# Shaping a nanobody against TusB

The target is TusB from Simiduia, a subunit of a sulfurtransferase complex. The binder is a nanobody, whose three loops, CDR1 to CDR3, meet a site made of strands and neighboring helices and loops. Every structure and binding effect here is computed, and however reasonable it looks, none has been measured.

Target sequence: MTTLHIVSKSLANADVQIALVTAQKKDAIVLIGDAVYALFDKSTIETKAKIFALSPDLNARGLDISTDTIQTIVELVDYAGFVKLTESHHPIVSWY

Starting nanobody: QVQLQESGGGLVQAGGSLRLSCAASGSDFEEKAIGWYRQAPGKQRELLASINSVGYTNYADSVKDRFTISRDNAKNTVYLQINSLKPEDTAVYYCNSREYRVGEEPEDYWGQGTQVTVSS

Predicted structure:
């Protein structure tokens, strides 16, 4: 099973945290909206799954990770890449 | 484990073009981010371009109007098209496969490199 978790609310939320810690290595988590702020508070990120962040949402918030070591644990994705994630994962679960 | 093999380098006149290839062997190539680097004699290795598992690309400012990175997952290959070559582009070009995850040691795999020499 390769689940895509679409997260737009705080990663400090208990349900989101349960999803993160139970996710499998082949699962993916994509941070959108305000959830992209989690990249600057690593204490909320503990998961086996690969972490993606929607680059338009980072840009809209003036957040630049190009020189930050955080980009060693997260892959950026644009809208086309987001579509690819939704095509390659099932089921898709949203946390909003 | 991933093994990477660069090819496509050589001697080229200034203003010319080359297409470099980075062929990967091993499982899960589709999950890897691939980067192209170069190292000129006496200089540090520099990142030129990268393409991640979903096709998101990034380019160094010095090359972004001349170089294009792409990937073909069916062939387990990443390409770097390098155009309008200048003598200062002379270097060994390396590809790198990278995957990081929270709480894991970073894993980097490098190819052996391919020489690009640009004559004036």
């Amino acid at each position: 099973m390769t689940t895509l978790h679409i997260v737009s609310k705080s990663l400090a939320n208990a349900d989101v945290q349960i999803a993160l810690v139970t996710a499998q290595k082949k699962d993916a988590i994509v941070l959108i909206g305000d959830a992209v702020y989690a990249l600057f508070d690593k204490s909320t990120i503990e998961t086996k799954a690969k972490i993606f962040a929607l680059s338009p949402d980072l840009n809209a918030r003036g957040l630049d990770i190009s020189t930050d070591t955080i980009q060693t644990i997260v892959e950026l994705v644009d809208y086309a890449g987001f579509v690819k994630l939704t095509e390659s994962h099932h089921p898709i679960v949203s946390w909003y | 484990q991933v093994q990477l093999q660069e090819s496509g380098g050589g001697l080229v006149q200034a203003g010319g073009s080359l297409r470099l290839s980075c062929a990967a062997s091993g499982s899960d190539f589709e999950e890897k981010a691939i980067g192209w680097y170069r190292q000129a004699p006496g200089k540090q290795r520099e990142l030129l371009a990268s393409i991640n598992s979903v096709g998101y690309t990034n380019y160094a400012d010095s090359v972004k109007d001349r170089f294009t990175i792409s990937r073909d997952n069916a062939k387990n290959t990443v390409y770097l098209q390098i155009n309008s070559l200048k003598p200062e582009d002379t270097a060994v070009y390396y590809c790198n496969s990278r995957e990081y995850r929270v709480g894991e040691e970073p894993e980097d795999y490098w190819g052996q490199g391919t020489q690009v020499t640009v004559s004036s």

Numbering runs sequentially along each chain, with no antibody scheme. The target site includes strand residues Lys50 to Phe52 and Glu75 to Val77, helical residues such as Thr72, Ile73 and Leu85, and the loop lysines Lys25, Lys26 and Lys48.

Each step makes substitutions in the nanobody and is compared with the baseline, the best design up to that point.

## 1. What does Gly103 to Asp do?

Gly103, in CDR3, has no steady contact with the target.

Prediction: The substitution is computed to be favorable and enters the baseline. Asp103 only grazes target Thr47 and Lys48, while the nanobody's Asp28 gains a salt bridge to target Lys26. An acid may suit this lysine-rich area, though its own contacts explain little.

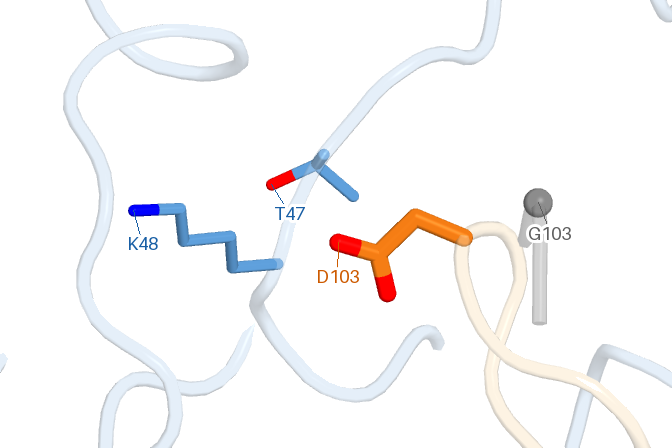
Gly103 to Asp near Thr47 and Lys48, with the old side chain gray, the new one orange and target residues blue. Only one of the repeated predictions is pictured each time, with dashes for its possible hydrogen bonds; the text follows the consensus of the predictions, so the two can differ.

## 2. How does Tyr100 to Met fare?

Tyr100, also in CDR3, rests against the target's helical Thr72 and Ile73.

Prediction: The two designs come out level, so the baseline stands. Methionine touches the same pair, suggesting that this contact does not need a ring.

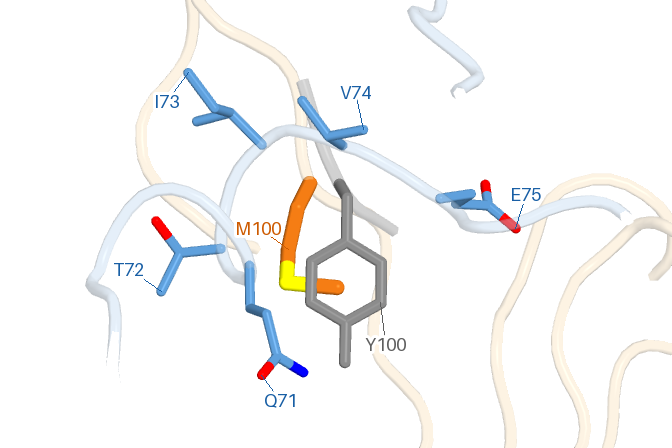
Tyr100 to Met beside target Thr72 and Ile73.

## 3. What about Val54 to Tyr with Asp103 to Tyr?

Val54, in CDR2, sits against target Phe52, Val77, Gly81 and Leu85. Asp103 lightly brushes target Thr47 and Lys48.

Prediction: The pair is predicted to destabilize the complex and is dropped. Tyr54 trades Gly81 for Lys84, Tyr103 meets target Glu46, and the nanobody's Ser53 loses its hydrogen bonds to target Lys50 and Glu75. The larger ring may displace CDR2, but either substitution could be responsible.

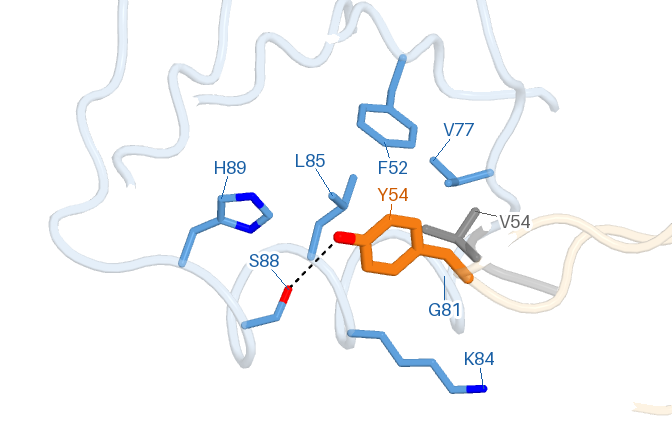
Val54 to Tyr among target Phe52, Val77, Lys84 and Leu85.

## 4. And Val54 to Ser?

This time only the valine changes, in its largely hydrophobic patch around target Phe52, Val77 and Leu85.

Prediction: This design is expected to be a much weaker binder. Ser54 makes only glancing contacts, and the bridge from Asp28 to target Lys26 disappears. A small polar side chain probably leaves the greasy patch poorly covered.

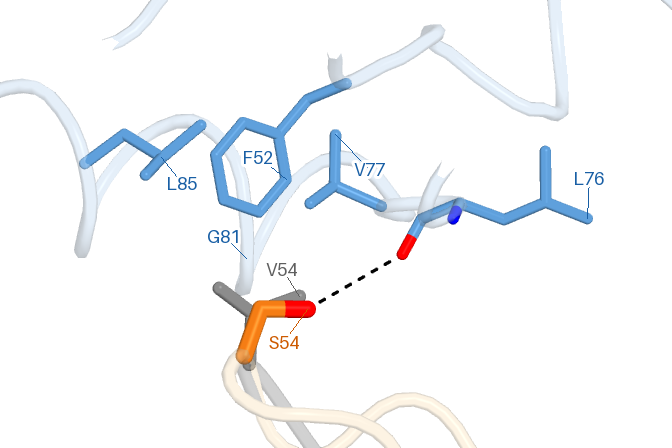
Val54 to Ser near target Phe52, Val77 and Leu85.

## 5. What follows from Tyr100 to Phe?

The substitution removes the hydroxyl from the ring lying against target Thr72 and Ile73.

Prediction: The effect is computed to be about neutral, and tyrosine stays. Phenylalanine keeps both contacts, so the hydroxyl seems to add little.

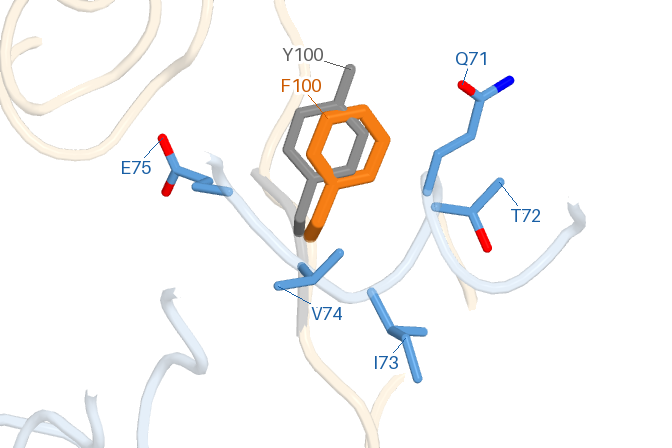
Tyr100 to Phe beside target Thr72 and Ile73.

## 6. What happens with Asp103 to His?

Asp103 sits at the edge of the interface, just reaching target Thr47 and Lys48.

Prediction: Histidine comes out behind. It skims target Ile45 and Glu46 instead. Elsewhere, Glu99 and Tyr100 gain contacts with target Lys50 and Gln71, but Tyr100 leaves target Ile73 and Ser53 loses its bond to Lys50. Removing a negative charge near Lys48 may contribute.

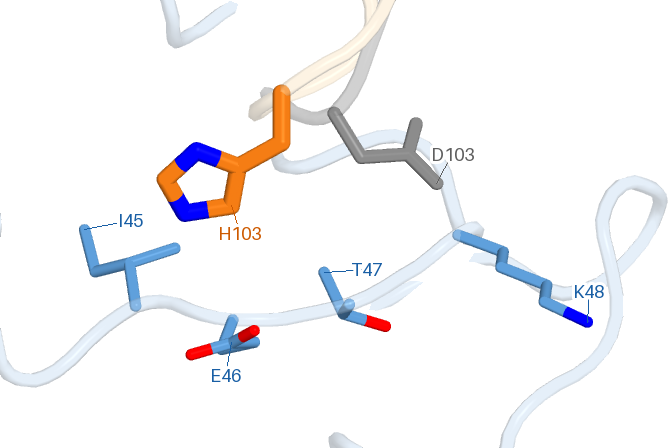
Asp103 to His alongside target Ile45 to Lys48.

## 7. What does Asp28 to Lys change?

Asp28, in CDR1, forms a salt bridge with target Lys26.

Prediction: The charge reversal is computed to be strongly unfavorable. Lys28 finds no lasting partner. It gives up the bridge and is probably repelled by the target's lysines.

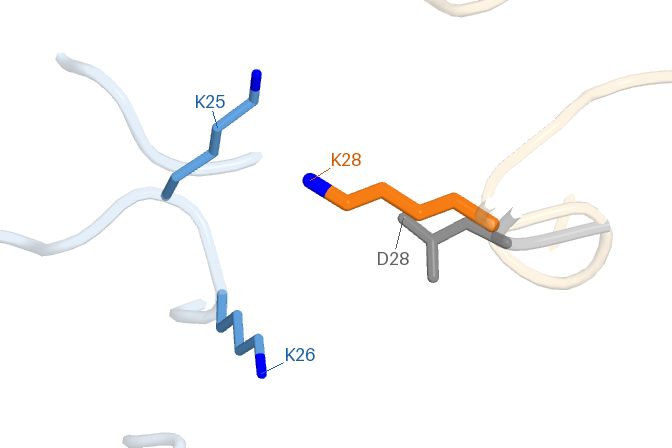
Asp28 to Lys near target Lys25 and Lys26.

## 8. How about Glu31 to Leu with Asp103 to Thr?

Glu31, in CDR1, makes a salt bridge to target Lys26 and a backbone hydrogen bond to target Lys50. Asp103 lies loosely by target Thr47 and Lys48.

Prediction: The pair falls far behind. Leu31 keeps the backbone bond and Thr103 bonds to the backbone of Thr47, but both Glu31's and Asp28's bridges to Lys26 vanish, as does Ser53's bond to Lys50. Losing two acids near lysines is a plausible cause, though their shares cannot be separated.

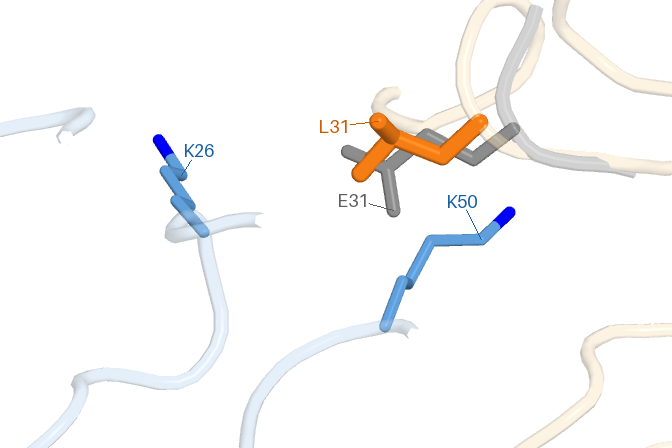
Glu31 to Leu near target Lys26 and Lys50.

## 9. Where does Tyr56 to Ile lead?

Tyr56, in CDR2, spreads across target Ser55, Leu76, Val77 and Asp78.

Prediction: Isoleucine is predicted to destabilize the complex severely. It keeps only Asp78 and shifts toward target Ala80 and Gly81. Val54 also loses target Val77, and Ser53 its bond to target Lys50. The broad ring appears to cover a surface that a compact side chain cannot.

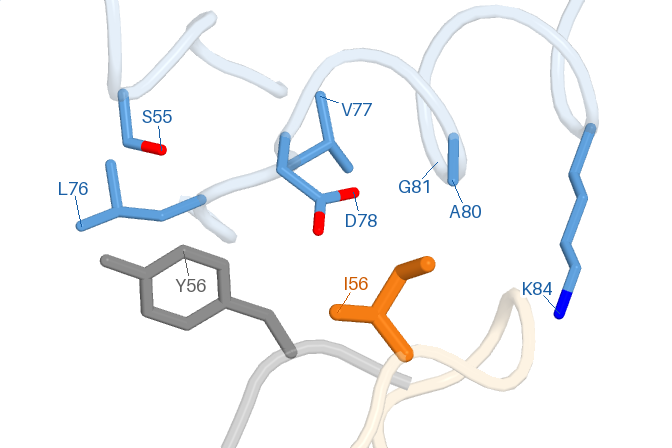
Tyr56 to Ile near target Ser55, Leu76, Val77 and Asp78.

## 10. What comes of Tyr100 to Arg?

A positive side chain replaces the ring that contacts target Thr72 and Ile73.

Prediction: The arginine design is expected to be a weaker binder. Arg100 touches target Gln71 and Thr72 and hydrogen-bonds to the Gln71 backbone, but leaves Ile73. That nonpolar contact, which Met and Phe both preserve, may be worth more than the new bond.

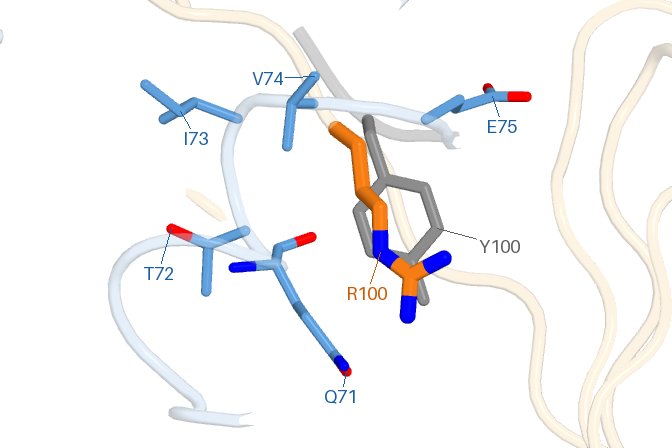
Tyr100 to Arg beside target Gln71, Thr72 and Ile73.

## 11. What is the effect of Asn52 to Ile?

Asn52, in CDR2, lies against target Glu75 and hydrogen-bonds to the backbone of target Leu76.

Prediction: The substitution is computed to be highly unfavorable. The resulting pose is too uncertain to read contacts from. Isoleucine's side chain cannot form hydrogen bonds, so a lost anchor on the strand is a possible reason.

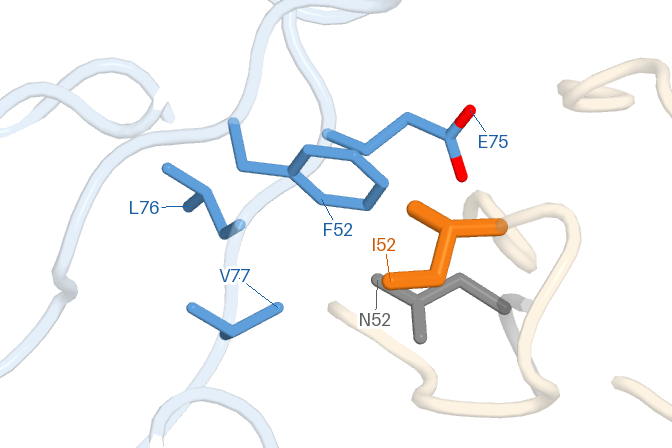
Asn52 to Ile near target Glu75 and Leu76.

## 12. What do Ala33 to Val and Val102 to Pro do together?

Ala33, in CDR1, makes no consistent target contact. Val102, in CDR3, touches target Ile45 and Ile73.

Prediction: Together they are predicted to stabilize the complex, and both join the baseline. Val33 reaches target Glu75, while Pro102 nestles against target Ile45, Thr47 and Ile51. The gain comes despite losing Asp28's salt bridge and Ser53's bond to target Lys50, and despite Arg101 sitting near that lysine's like charge. Closer packing or a stiffer CDR3 could explain it, but neither substitution is tested alone.

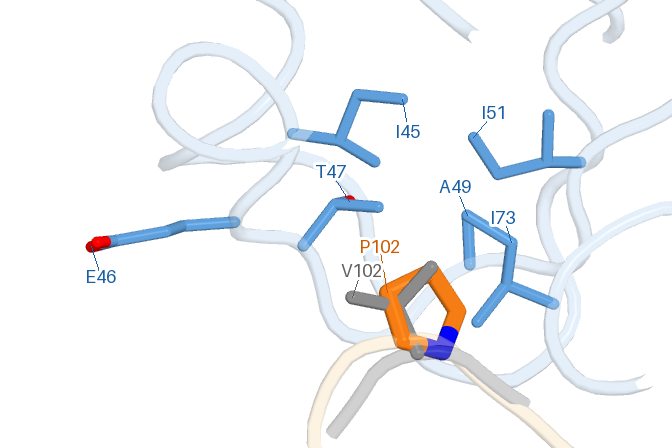
Val102 to Pro among target Ile45, Thr47, Ile51 and Ile73.

## 13. How does Gly55 to Asp compare?

Gly55, in CDR2, has no regular partner on the target.

Prediction: Binding is expected to be about the same, so glycine remains. Asp55 forms a salt bridge with target Lys84, and CDR3 gains contacts with target Thr47, Lys50 and Ile70, while Val54 loses target Gly81. The contacts do not explain the tie, though a bridge exposed to water often adds little.

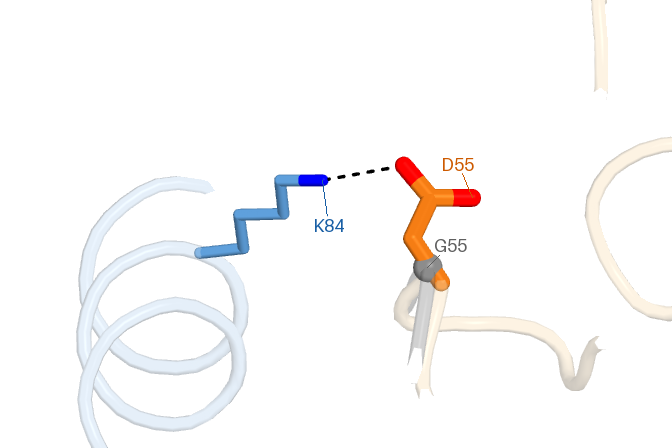
Gly55 to Asp near target Lys84.

## 14. What about Ser53 to Ile with Tyr56 to Gln?

Ser53 hydrogen-bonds to target Glu75 through both backbone and side chain. Tyr56 covers target Ser55 and Leu76 to Asp78.

Prediction: This design comes out far behind. Ile53 abandons Glu75 for target Lys50 and Phe52. Gln56 bonds to the backbones of Leu76 and Asp78 and still touches Val77, but Val54 loses both Phe52 and Val77. CDR2 seems to become unseated, through either substitution or both.

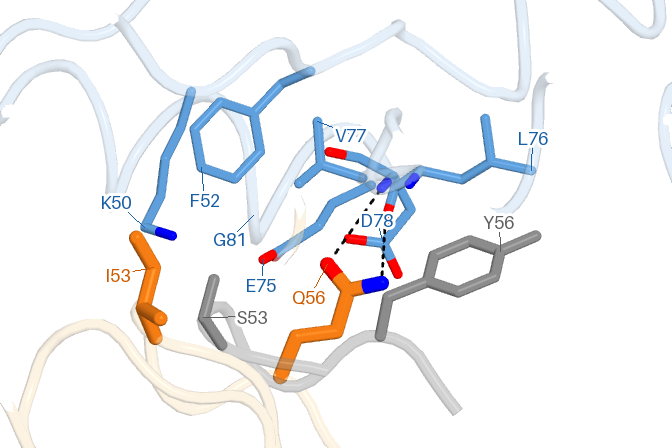
Ser53 to Ile and Tyr56 to Gln near target Phe52, Glu75, Val77 and Asp78.

## 15. What does Tyr100 to Ile bring?

Tyr100 still leans on target Thr72 and Ile73, now with Pro102 nearby in its own loop.

Prediction: Isoleucine comes out ahead and is carried forward. It keeps both contacts, adds target Val74 and Glu75, and makes a backbone hydrogen bond to target Lys50, which Glu31 now also presses against. The short, branched side chain may let the loop settle closer, although Met and Phe were tested on an earlier baseline.

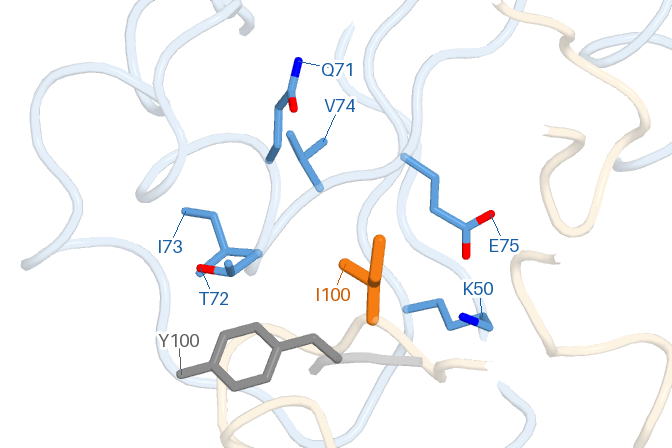
Tyr100 to Ile among target Lys50 and Thr72 to Glu75.

## 16. How does Arg101 to Asp play out?

Arg101, in CDR3, hydrogen-bonds to the backbones of target Lys25 and Lys48. It also lies along Lys25 and Lys50, close to their positive charges.

Prediction: The swap is predicted to destabilize the complex greatly. Asp101 makes only faint contact with target Lys48 and Thr72. Ile100 loses its bond to Lys50, Pro102 leaves target Ile45, and Glu104 loses a salt bridge to Lys25. Arginine's reach and backbone bonds apparently outweigh its charge mismatch.

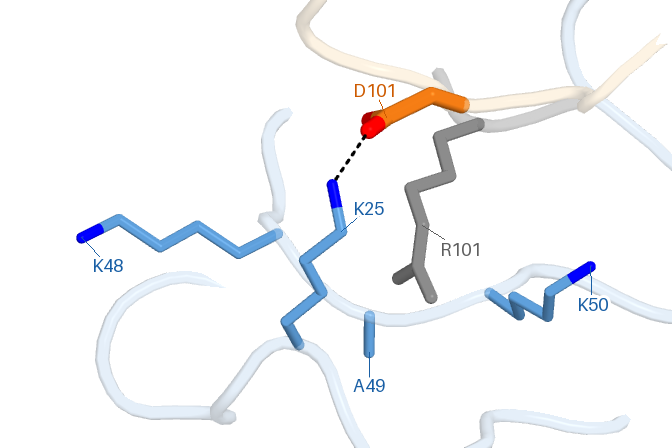
Arg101 to Asp near target Lys25, Lys48 and Lys50.

## 17. What does Ser53 to Thr do?

The substitution adds a methyl group to the serine that hydrogen-bonds with target Glu75.

Prediction: No real change is computed, and serine stays. Threonine preserves the bonds and adds some packing against Glu75, suggesting that the hydroxyl matters more than the methyl.

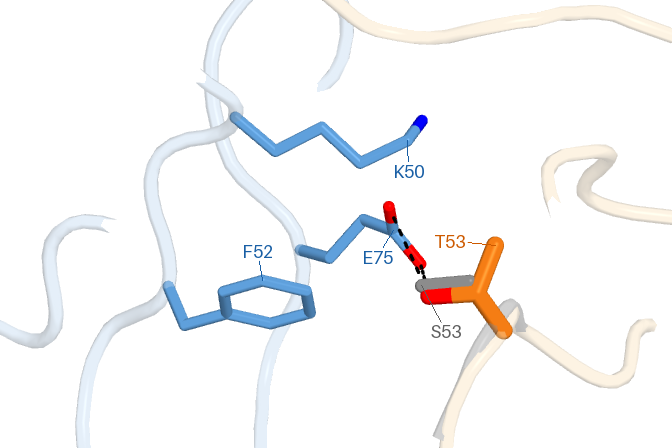
Ser53 to Thr beside target Glu75.

## What this target asks of a binder

The best design carries Ala33 to Val, Tyr100 to Ile, Val102 to Pro and Gly103 to Asp. It is expected to be a much stronger binder than the start, and its modelled interface is confident, with Asp28 again bridging to target Lys26.

Final nanobody: QVQLQESGGGLVQAGGSLRLSCAASGSDFEEKVIGWYRQAPGKQRELLASINSVGYTNYADSVKDRFTISRDNAKNTVYLQINSLKPEDTAVYYCNSREIRPDEEPEDYWGQGTQVTVSS

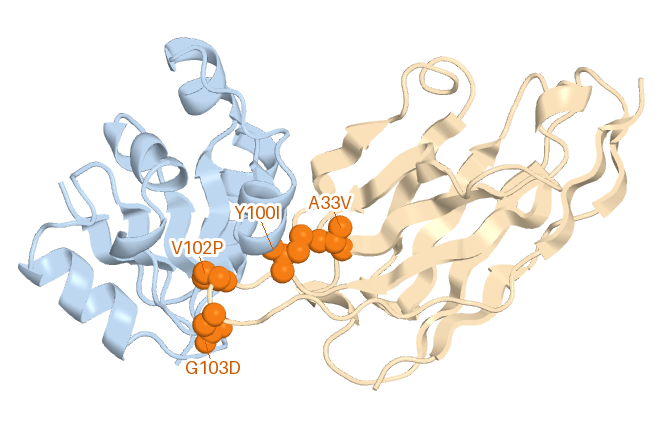
The final complex, with the target pale blue, the nanobody pale orange and side chains that differ from the start as orange spheres.

In CDR2, the predictions favor hydrogen-bonding side chains along target Glu75 and Leu76: Asn at binder position 52 and Ser or Thr at 53. They also favor a compact hydrophobic residue at 54 for target Phe52, Val77 and Leu85, and tyrosine's broad ring at 56.

In CDR3, they favor a nonpolar residue at 100 against target Thr72 and Ile73, with Ile doing best, and a long Arg101 that reaches the target backbone. Pro102 is favored in combination with CDR1's Val33. Acids suit the lysine-rich rim, with the nanobody's Asp28 and Glu31 facing target Lys26, Glu104 facing Lys25, and Asp103 near Lys48.

The predictions argue against Lys at 28, Arg at 100, a small polar residue at 54, and Ile at 52 or 56. They also caution against designing by charge alone, since an added salt bridge at 55 brings no computed gain and an acid at 101 brings a large computed loss.